Target: DUF4595 domain-containing protein from Avrilella dinanensis.

Target sequence: MNKITKLLFAFVAVASFSLTSCEPDYVTDGSTVPSEAHITISYLDSEGNVTSTKEYSYDKTNSQVSGVRGPRQDVDGVSYTESTIVTAPRPDSDLPAFTIFFEYQEETGIYQINENGRNTAMISIDGINDIYTSIDEGGQLEVFNYNILTGSAVADMYFRSRSEFSFYAKNPVTNQTCRVQGTATTNFKL

Starting minibinder sequence: MKERAREVMRKAREELGPGASFQSIKFQAHYVGSYVARDLLFDEDEVRELHEFVSAELFELEKAMQ

Modelled complex:
């Protein structure tokens, strides 16, 4: 990614973050607004050339998509949680299962997706033993806040956010590399 | 759902064997969780609940390994 592209990406992220200063839109009967995702996987040869591209859409007909929050942590007076975008494709689908982990401190932000640490990702293409994990090649996850979903009770509140992501991953068994690009709109329980 | 998350953790650690890093266990546990959820046809809330308990188990494991 060249300097101009990085600057444009950073500008978009700042503008998106500025929009979160407005009151969130509330959607009553949030039980009818499921999480969803869309990804493109580009497989790479040893020289970095794309040899094959596959596109997948995740909606309630073929997969569950969920926002997951781990236990709250307090570090130096700042509270945060580890957050996860999780997919569970239906058995009769050909969708890969992917998971993106990020350390959530604020409602929005840009996270560098790395090989190690708390901001990582993985994708299983053809089952639990065909797993690609993120590598240190400039991957990113950008999280926006879109709305709060409400039900009839306070305990039925969800934070629905949009994520845009791109990362490279490698299968450590085959040494095969791919690039994953996509979006997810996920509900995280409040 | 707690007992199911503990079973997910046991299976993930068994598949990786002794000496696996915390990060490997974390990846494997969430993958196992997703396949359990898939096989049991969990809805979005059930997937979330299972993985929240898996995350809680992983949090305690990380503390124990440090």
């Amino acid at each position: 990614m060249n300097k101009i592209t990085k600057l444009l990406f950073a500008f978009v992220a700042v503008a998106s973050f500025s929009l979160t200063s407005c009151e969130p839109d509330y959607v009553t009967d949030g039980s009818t607004v499921p999480s969803e995702a869309h990804i493109t996987i580009s497989y790479l040869d040893s020289e970095g050339n794309v040899t094959s591209t596959k596109e997948y859409s995740y909606d309630k007909t073929n997969s569950q998509v969920s926002g997951v929050r781990g236990p709250r942590q307090d570090v130096d007076g700042v509270s945060y949680t580890e957050s996860t975008i999780v997919t569970a494709p239906r058995p009769d689908s050909d969708l890969p299962a992917f998971t993106i982990f990020f350390e959530y401190q604020e409602e929005t932000g840009i996270y560098q997706i790395n090989e190690n640490g708390r901001n990582t990702a993985m994708i299983s293409i053809d089952g639990i033993n065909d797993i690609y994990t993120s590598i240190d090649e400039g991957g990113q996850l950008e999280v926006f806040n879109y709305n709060i979903l409400t039900g009839s009770a306070v305990a039925d509140m969800y934070f629905r956010s949009r994520s845009e992501f791109s990362f490279y991953a490698k299968n450590p068994v085959t040494n095969q590399t791919c690039r994953v690009q996509g979006t997810a709109t996920t509900n995280f329980k409040l | 759902m707690k007992e199911r998350a503990r079973e997910v953790m046991r299976k993930a650690r068994e598949e990786l064997g002794p000496g696996a890093s915390f990060q490997s266990i974390k990846f494997q546990a969430h993958y196992v969780g997703s396949y359990v959820a898939r096989d049991l046809l969990f809805d979005e809330d059930e997937v979330r609940e299972l993985h929240e308990f898996v995350s809680a188990e992983l949090f305690e494991l990380e503390k124990a390994m440090q």

All structures and changes in binding described here were predicted by computation, and none was measured.

## Round 1: positions 37 and 48

The binder mutations Ala37→Ile and Arg48→Tyr ranked far worse than the starting design. Ala37, in helix 2, had only grazed the target's Ala88. Arg48, in helix 3, had hydrogen-bonded to the backbone of target residues Gly67 and Asn187 while lying against Tyr158. The variant could not be placed reliably on the target, so its contacts were unknown. Tyrosine may have been unable to replace arginine's bonds, or isoleucine may have crowded the interface. The starting design remained the running best.

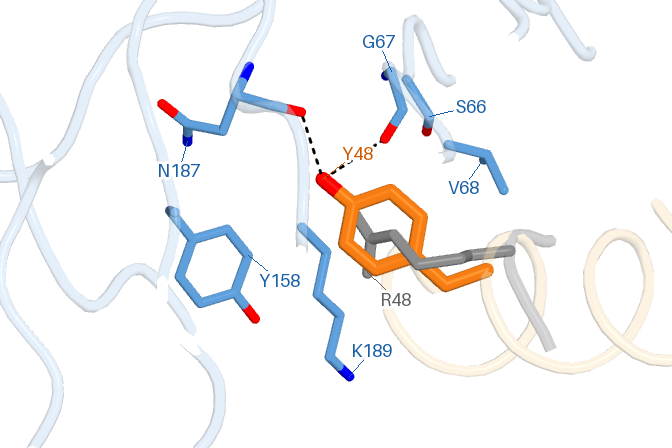
Arg48→Tyr near target residues Gly67, Tyr158 and Asn187, with the old side chain gray, the new one orange and the target's residues blue. In every panel, a dashed line is a polar contact in that particular model; only those that persist from model to model count as bonds in the text.

## Round 2: positions 27 and 51

Phe27→Tyr with His51→Met outperformed the starting design in silico. In helix 2, Tyr27 kept phenylalanine's contacts with the target's Phe101, Thr120, Met122 and Thr133 and added a hydrogen bond to Thr120, as suited a ring lying among both greasy and hydroxyl-bearing side chains. In helix 3, His51 had touched target residues Val68 and Val86, whereas Met51 touched only Val68 but offered it a less polar partner. Elsewhere, binder His30 gained contact with target Thr99, and binder Tyr31 lost target Met122. Either mutation could have supplied the gain, and both were carried forward.

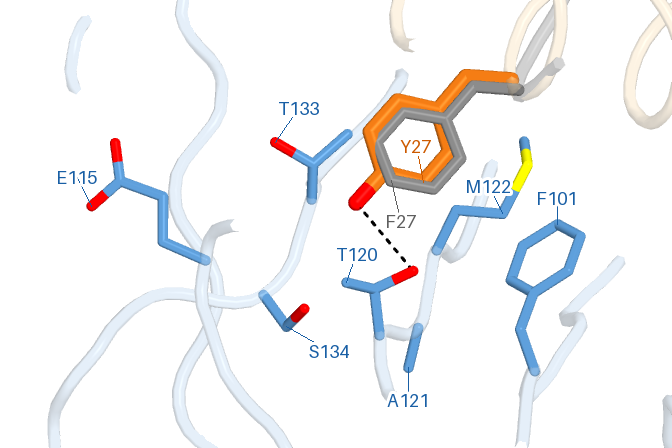
Phe27→Tyr among the target's Phe101, Thr120, Met122 and Thr133.

## Round 3: positions 27 and 45

Tyr27→His and Asp45→Tyr were strongly disfavored by the calculation and were dropped. The smaller, more polar His27 still reached the target's Phe101, Met122 and Thr133 and kept the hydrogen bond to Thr120, but no longer nestled against that threonine. In helix 3, Tyr45 leaned on target Tyr158, which aspartate had only brushed in the running best. Its binder neighbor Glu44 lost its hold on target Val65 and the Ser35 backbone, although binder Gln23 gained a bond to Thr120. Poorer burial at 27 and disturbance of Glu44 were both plausible causes.

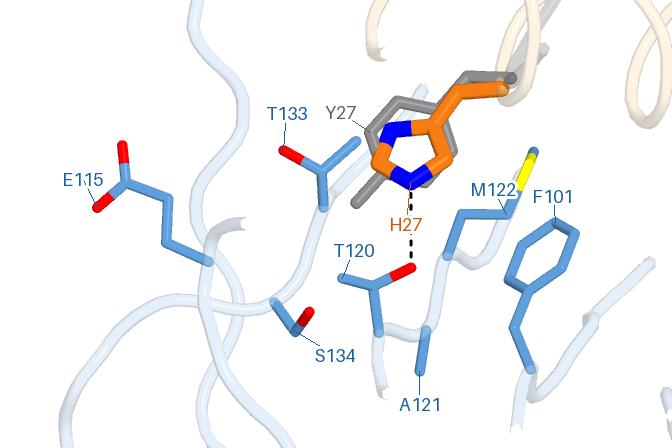
Tyr27→His beside the target's Phe101, Thr120, Met122 and Thr133.

## Round 4: positions 41 and 55

Leu41→Met with Ser55→Leu ranked about level with the running best, which stayed unchanged. In the loop between binder helices 2 and 3, methionine covered the target's Pro91 as leucine had. Ser55, in helix 3, had skimmed target Gly70 and Pro71, while Leu55 settled against Val68, Gly70 and Thr84. Binder Lys26 also gained a bond to the backbone of target Gly117, but binder Glu44 drew away from Ser35 and Val65. These gains and losses may have cancelled.

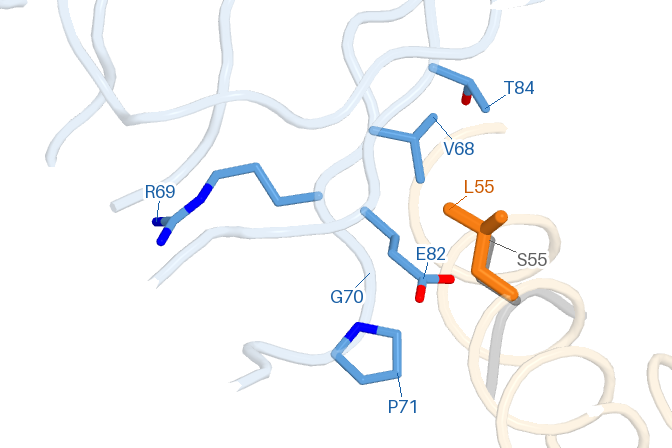
Ser55→Leu near the target's Val68, Gly70, Pro71 and Thr84.

## Round 5: positions 47 and 62

Two helix 3 mutations, Val47→Gln and Glu62→Trp, underperformed badly in silico and were discarded. Val47 had rested against the target's Gln64 and Ser66. Glutamine traded Gln64 for Val86 and hydrogen-bonded to Ser66 and the Thr87 backbone. Trp62 gave up glutamate's salt bridge with target Arg118 and found no lasting partner. The new bonds may not have repaid the cost of taking an amide out of water, but the pair left the cause unresolved.

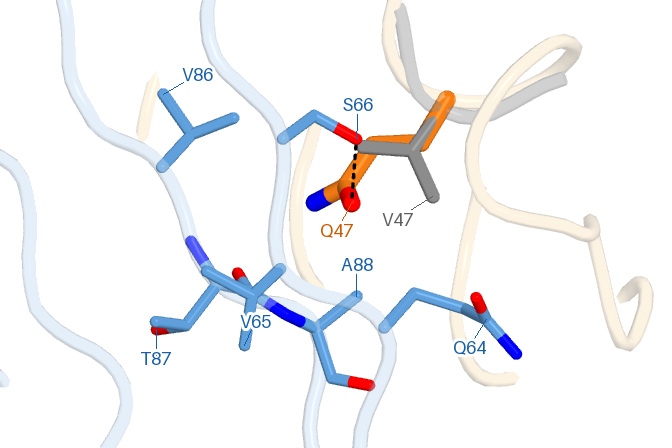
Val47→Gln near the target's Gln64, Ser66, Val86 and Thr87.

## Round 6: position 62

Alone, Glu62→Gln made essentially no difference to the ranking and was not kept. The salt bridge with target Arg118 disappeared, leaving only a glancing contact with target Gln73. That bridge therefore seemed to contribute little, as is common for ion pairs exposed to water. The large drop in round 5 more likely came from Gln47 or from the tryptophan itself.

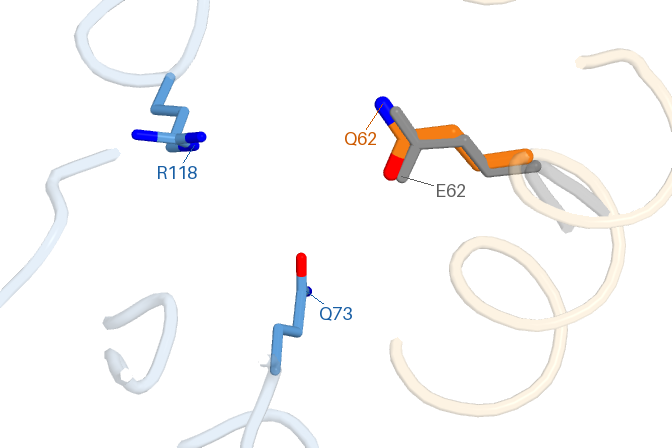
Glu62→Gln with the target's Gln73 and Arg118.

## Round 7: position 59

The calculation was largely indifferent to Phe59→Tyr, and phenylalanine stayed. Both rings lay against the target's Pro71 and Gln73 from helix 3, and in the variant binder Ala56 also reached Pro71. Unlike the hydroxyl added at position 27, this one found no hydrogen-bond partner on the target, which may explain the lack of benefit.

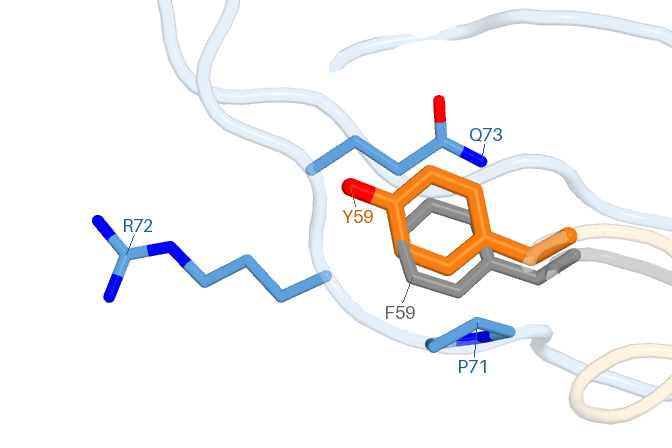
Phe59→Tyr beside the target's Pro71 and Gln73.

## Round 8: position 51

Met51→Gln ranked far below the running best, so methionine was retained. Glutamine kept the contact with target Val68 and also reached Val86. Binder Tyr31 regained target Met122, while binder His30 and Glu44 lost contact with target Thr99 and Ser35, respectively. Valine side chains cannot hydrogen-bond to an amide, so the likely penalty was burying a polar group against a greasy surface. That reading also fitted the earlier replacement of histidine by methionine.

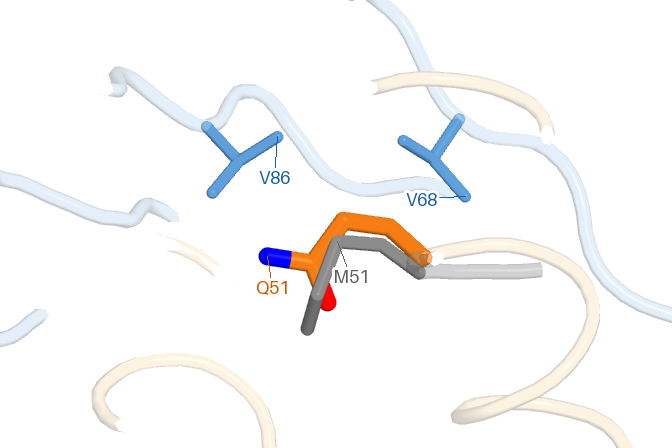
Met51→Gln next to the target's Val68 and Val86.

## Round 9: position 30

His30→Phe was favored by the calculation and joined the running best. From helix 2, histidine had touched the target's Thr99 and Phe101. Phenylalanine kept both and extended to Thr84 and Val86, while binder Gln23 gained a hydrogen bond to the backbone of target Gly117. These target strands presented an aromatic ring and several methyl groups, which probably suited a fully nonpolar ring better than histidine's imidazole.

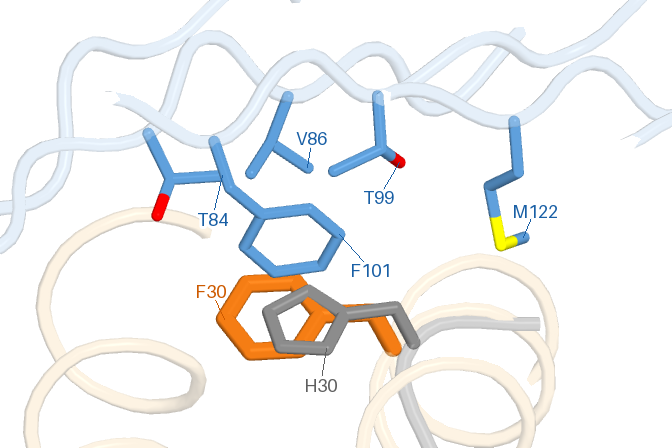
His30→Phe among the target's Thr84, Val86, Thr99 and Phe101.

## Round 10: positions 23 and 26

Gln23→Asn and Lys26→Ile, both in helix 2, were expected to hurt binding severely and were set aside. Gln23 had hydrogen-bonded to the backbone of the target's Glu115 and Gly117. Lys26 had formed a salt bridge with target Glu82 and lain along Phe101. No trustworthy arrangement of the new complex emerged. Asparagine may have been too short to reach the target loop, and isoleucine could not pair with Glu82, but neither was tested alone.

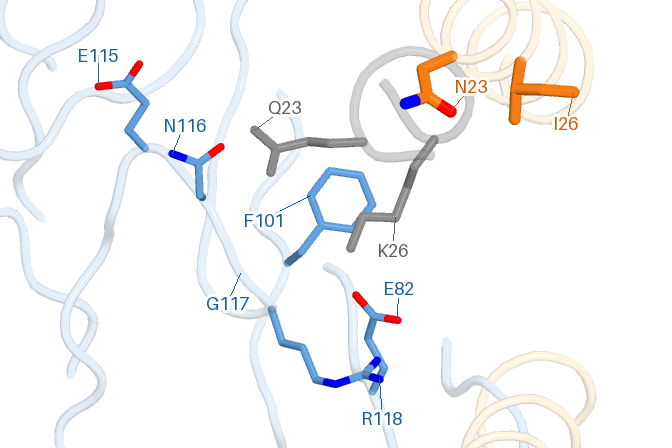
Gln23→Asn and Lys26→Ile laid onto the earlier design's pose, near the target's Glu82, Phe101, Glu115 and Gly117.

## Round 11: positions 15 and 55

Glu15→Leu with Ser55→Lys ranked worse, and neither was adopted. Position 15, in helix 1, had no persistent target contact with either side chain. Lys55 reached well beyond serine, running along the target's Val68, Arg69 and Gly70 to form a salt bridge with Glu82 and a hydrogen bond with Thr84. Binder Met51 also picked up target Val86. These added contacts did not explain the decline, which might have reflected partial burial of the lysine's charge or an effect of Leu15 on the binder itself.

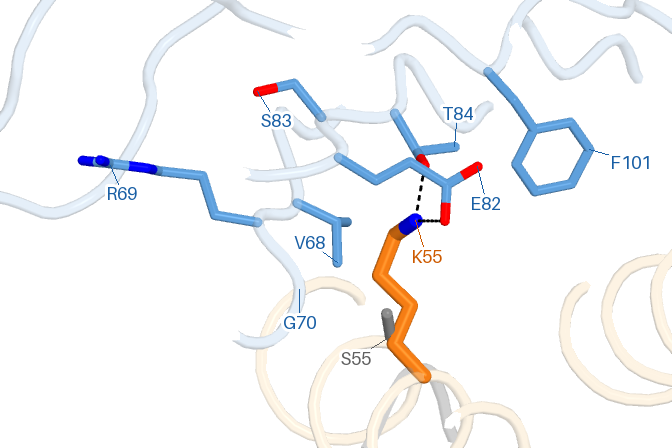
Ser55→Lys near the target's Val68, Arg69, Gly70, Glu82 and Thr84.

## Round 12: position 48

Arg48→Gln underperformed the running best in silico, and arginine stayed. Glutamine preserved the hydrogen bond to the backbone of target Gly67 but lost both the bond to the Asn187 backbone and the contact with Tyr158. Arginine's length and broad guanidinium group appeared necessary to engage these partners together. This was consistent with round 1, although Ile37 could also have contributed there.

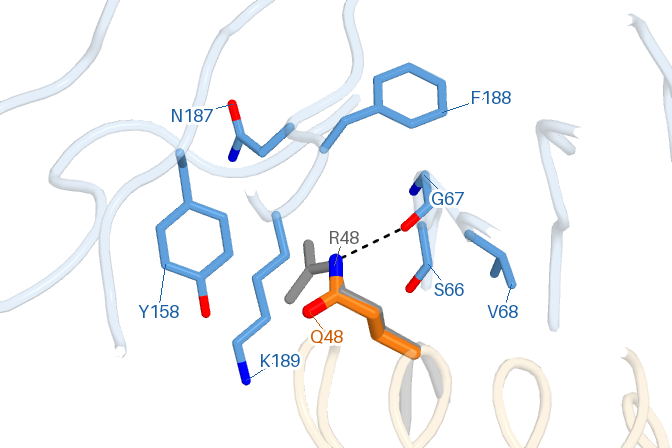
Arg48→Gln near the target's Gly67, Tyr158 and Asn187.

## Round 13: positions 28 and 31

The helix 2 pair Gln28→Lys and Tyr31→Met ranked better and was carried forward. Gln28 had made no stable target contact, and lysine merely brushed target Asn129. Tyr31 had lain against the target's Ser124, Gly127, Ile128 and Ile131, with a hydrogen bond to the Ile128 backbone. Met31 kept Ser124 and Ile131 and reached Met122. Binder Tyr35 took over the Gly127 contact and the Ile128 bond and also bonded to Ser124, while binder Phe30 lost target Thr99. Flexible methionine may have fitted the greasy patch while making room for Tyr35, though its effect was not separated from that of Lys28.

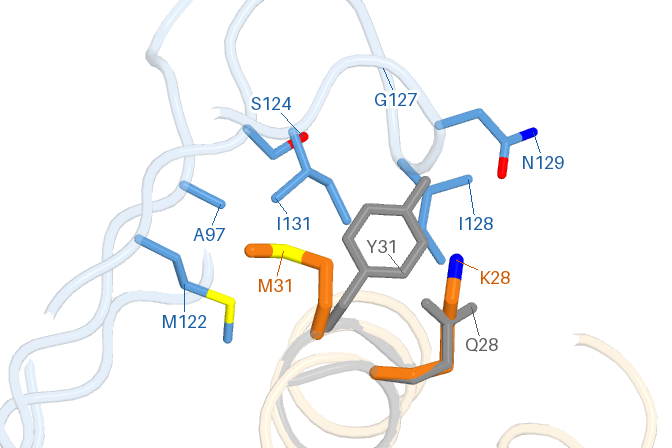
Tyr31→Met and Gln28→Lys near the target's Met122, Ser124, Ile128, Asn129 and Ile131.

## Round 14: positions 28 and 30

The calculation heavily disfavored Lys28→Pro with Phe30→Trp, leaving the running best in place. Pro28 lost lysine's faint contact with target Asn129. Trp30 kept the target's Thr84, Val86 and Phe101 and added Val68, and binder Met31 reached target Ile128. However, binder Gln23 and Tyr35 lost their bonds to the backbone of target Glu115 and Ile128, respectively. Proline lacks the backbone hydrogen that a helix relies on and may have distorted helix 2, or the larger ring may have displaced it.

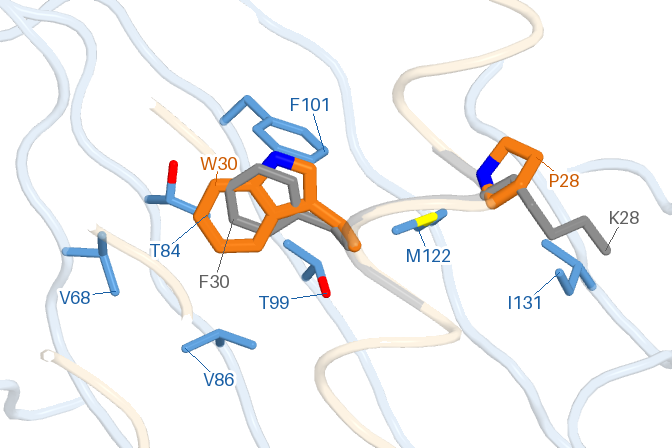
Phe30→Trp and Lys28→Pro, with target residues including Val68, Thr84, Val86 and Phe101.

## Round 15: position 39

Asp39→Tyr, at the end of helix 2, was expected to hurt binding and was not retained. Aspartate had scarcely reached the target's Pro91, whereas tyrosine rested against it. Binder Met31 gained target Ile128, and binder Arg38 gained a bond to the backbone of target Pro89. The contacts offered no explanation for the loss.

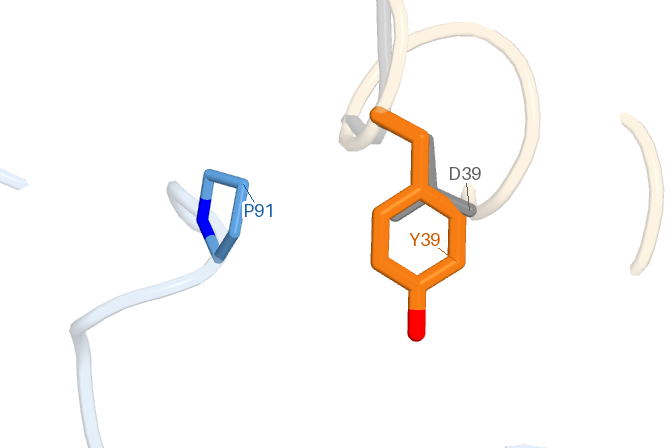
Asp39→Tyr beside the target's Pro91.

## Round 16: positions 28 and 42

Lys28→Leu with Phe42→Glu ranked much worse, and both were discarded. Leu28 met the target's Ile128 in place of lysine's light touch on Asn129. In the binder's loop, Phe42 had only grazed target Gln64, and Glu42 bonded to it through its own backbone. Binder Arg38 gained target Ala88, but Leu41 lost target Pro91, Val47 lost Ser66, and Gln23 lost its bond to Gly117. Phe42 may have supported the loop's shape from within the binder, although Leu28 could not be ruled out.

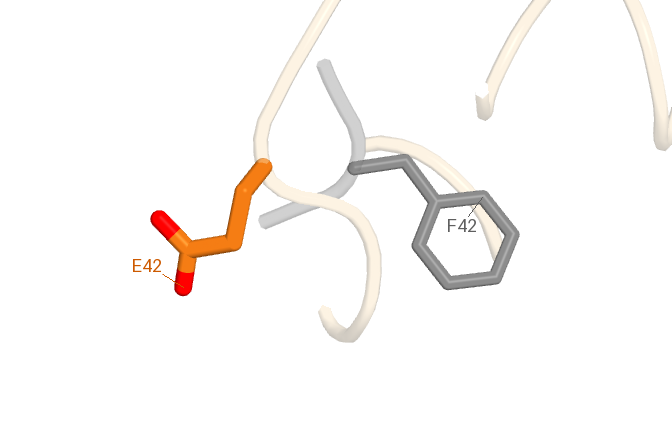
Phe42→Glu, with no target residue close enough to be drawn.

## The resulting design

The overall best was the design from round 13: MKERAREVMRKAREELGPGASFQSIKYKAFMVGSYVARDLLFDEDEVRELMEFVSAELFELEKAMQ

It carried Phe27→Tyr, Gln28→Lys, His30→Phe, Tyr31→Met and His51→Met. It ranked far better than the starting design, and its interface was predicted with confidence.

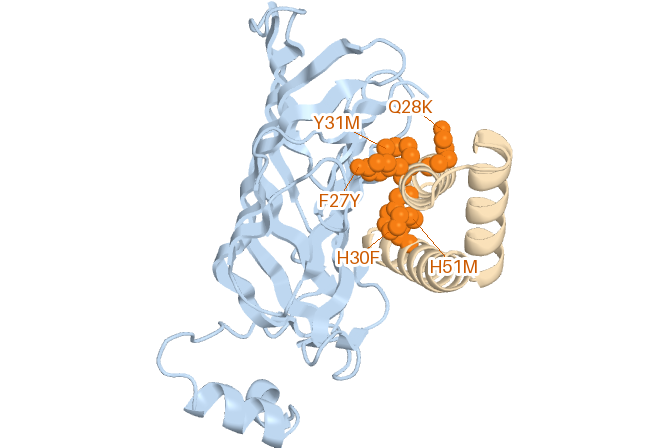
The whole final complex, with the target pale blue, the binder pale orange and the side chains that differ from the start as orange spheres.

## What the predictions favored

The predictions favored mostly nonpolar side chains against the target's strands. The clearest cases were phenylalanine at binder position 30, over target Thr84, Val86 and Phe101, and methionine at 51, against Val68. Tyrosine at 27, bonded to target Thr120, and methionine at 31, against Met122 and Ile131, were supported only as members of pairs.

Around these, the predictions favored keeping Arg48 for its reach to target Gly67, Tyr158 and Asn187. Binder Gln23, Lys26 and Val47 also looked worth preserving, on evidence from paired mutations. Ser34, Tyr35, Arg38 and Glu44 supplied further contacts but were never mutated. Position 59 accepted phenylalanine or tyrosine, and position 62 did not need its charge.

The calculation disfavored glutamine at 48 or 51 and tyrosine at 39. It also gave reason for caution over proline within helix 2, tryptophan at 30 and replacing Phe42. Extra contacts at 39 and 55 brought no predicted gain in the variants tried, and the better designs instead matched the chemistry of surfaces the binder already covered.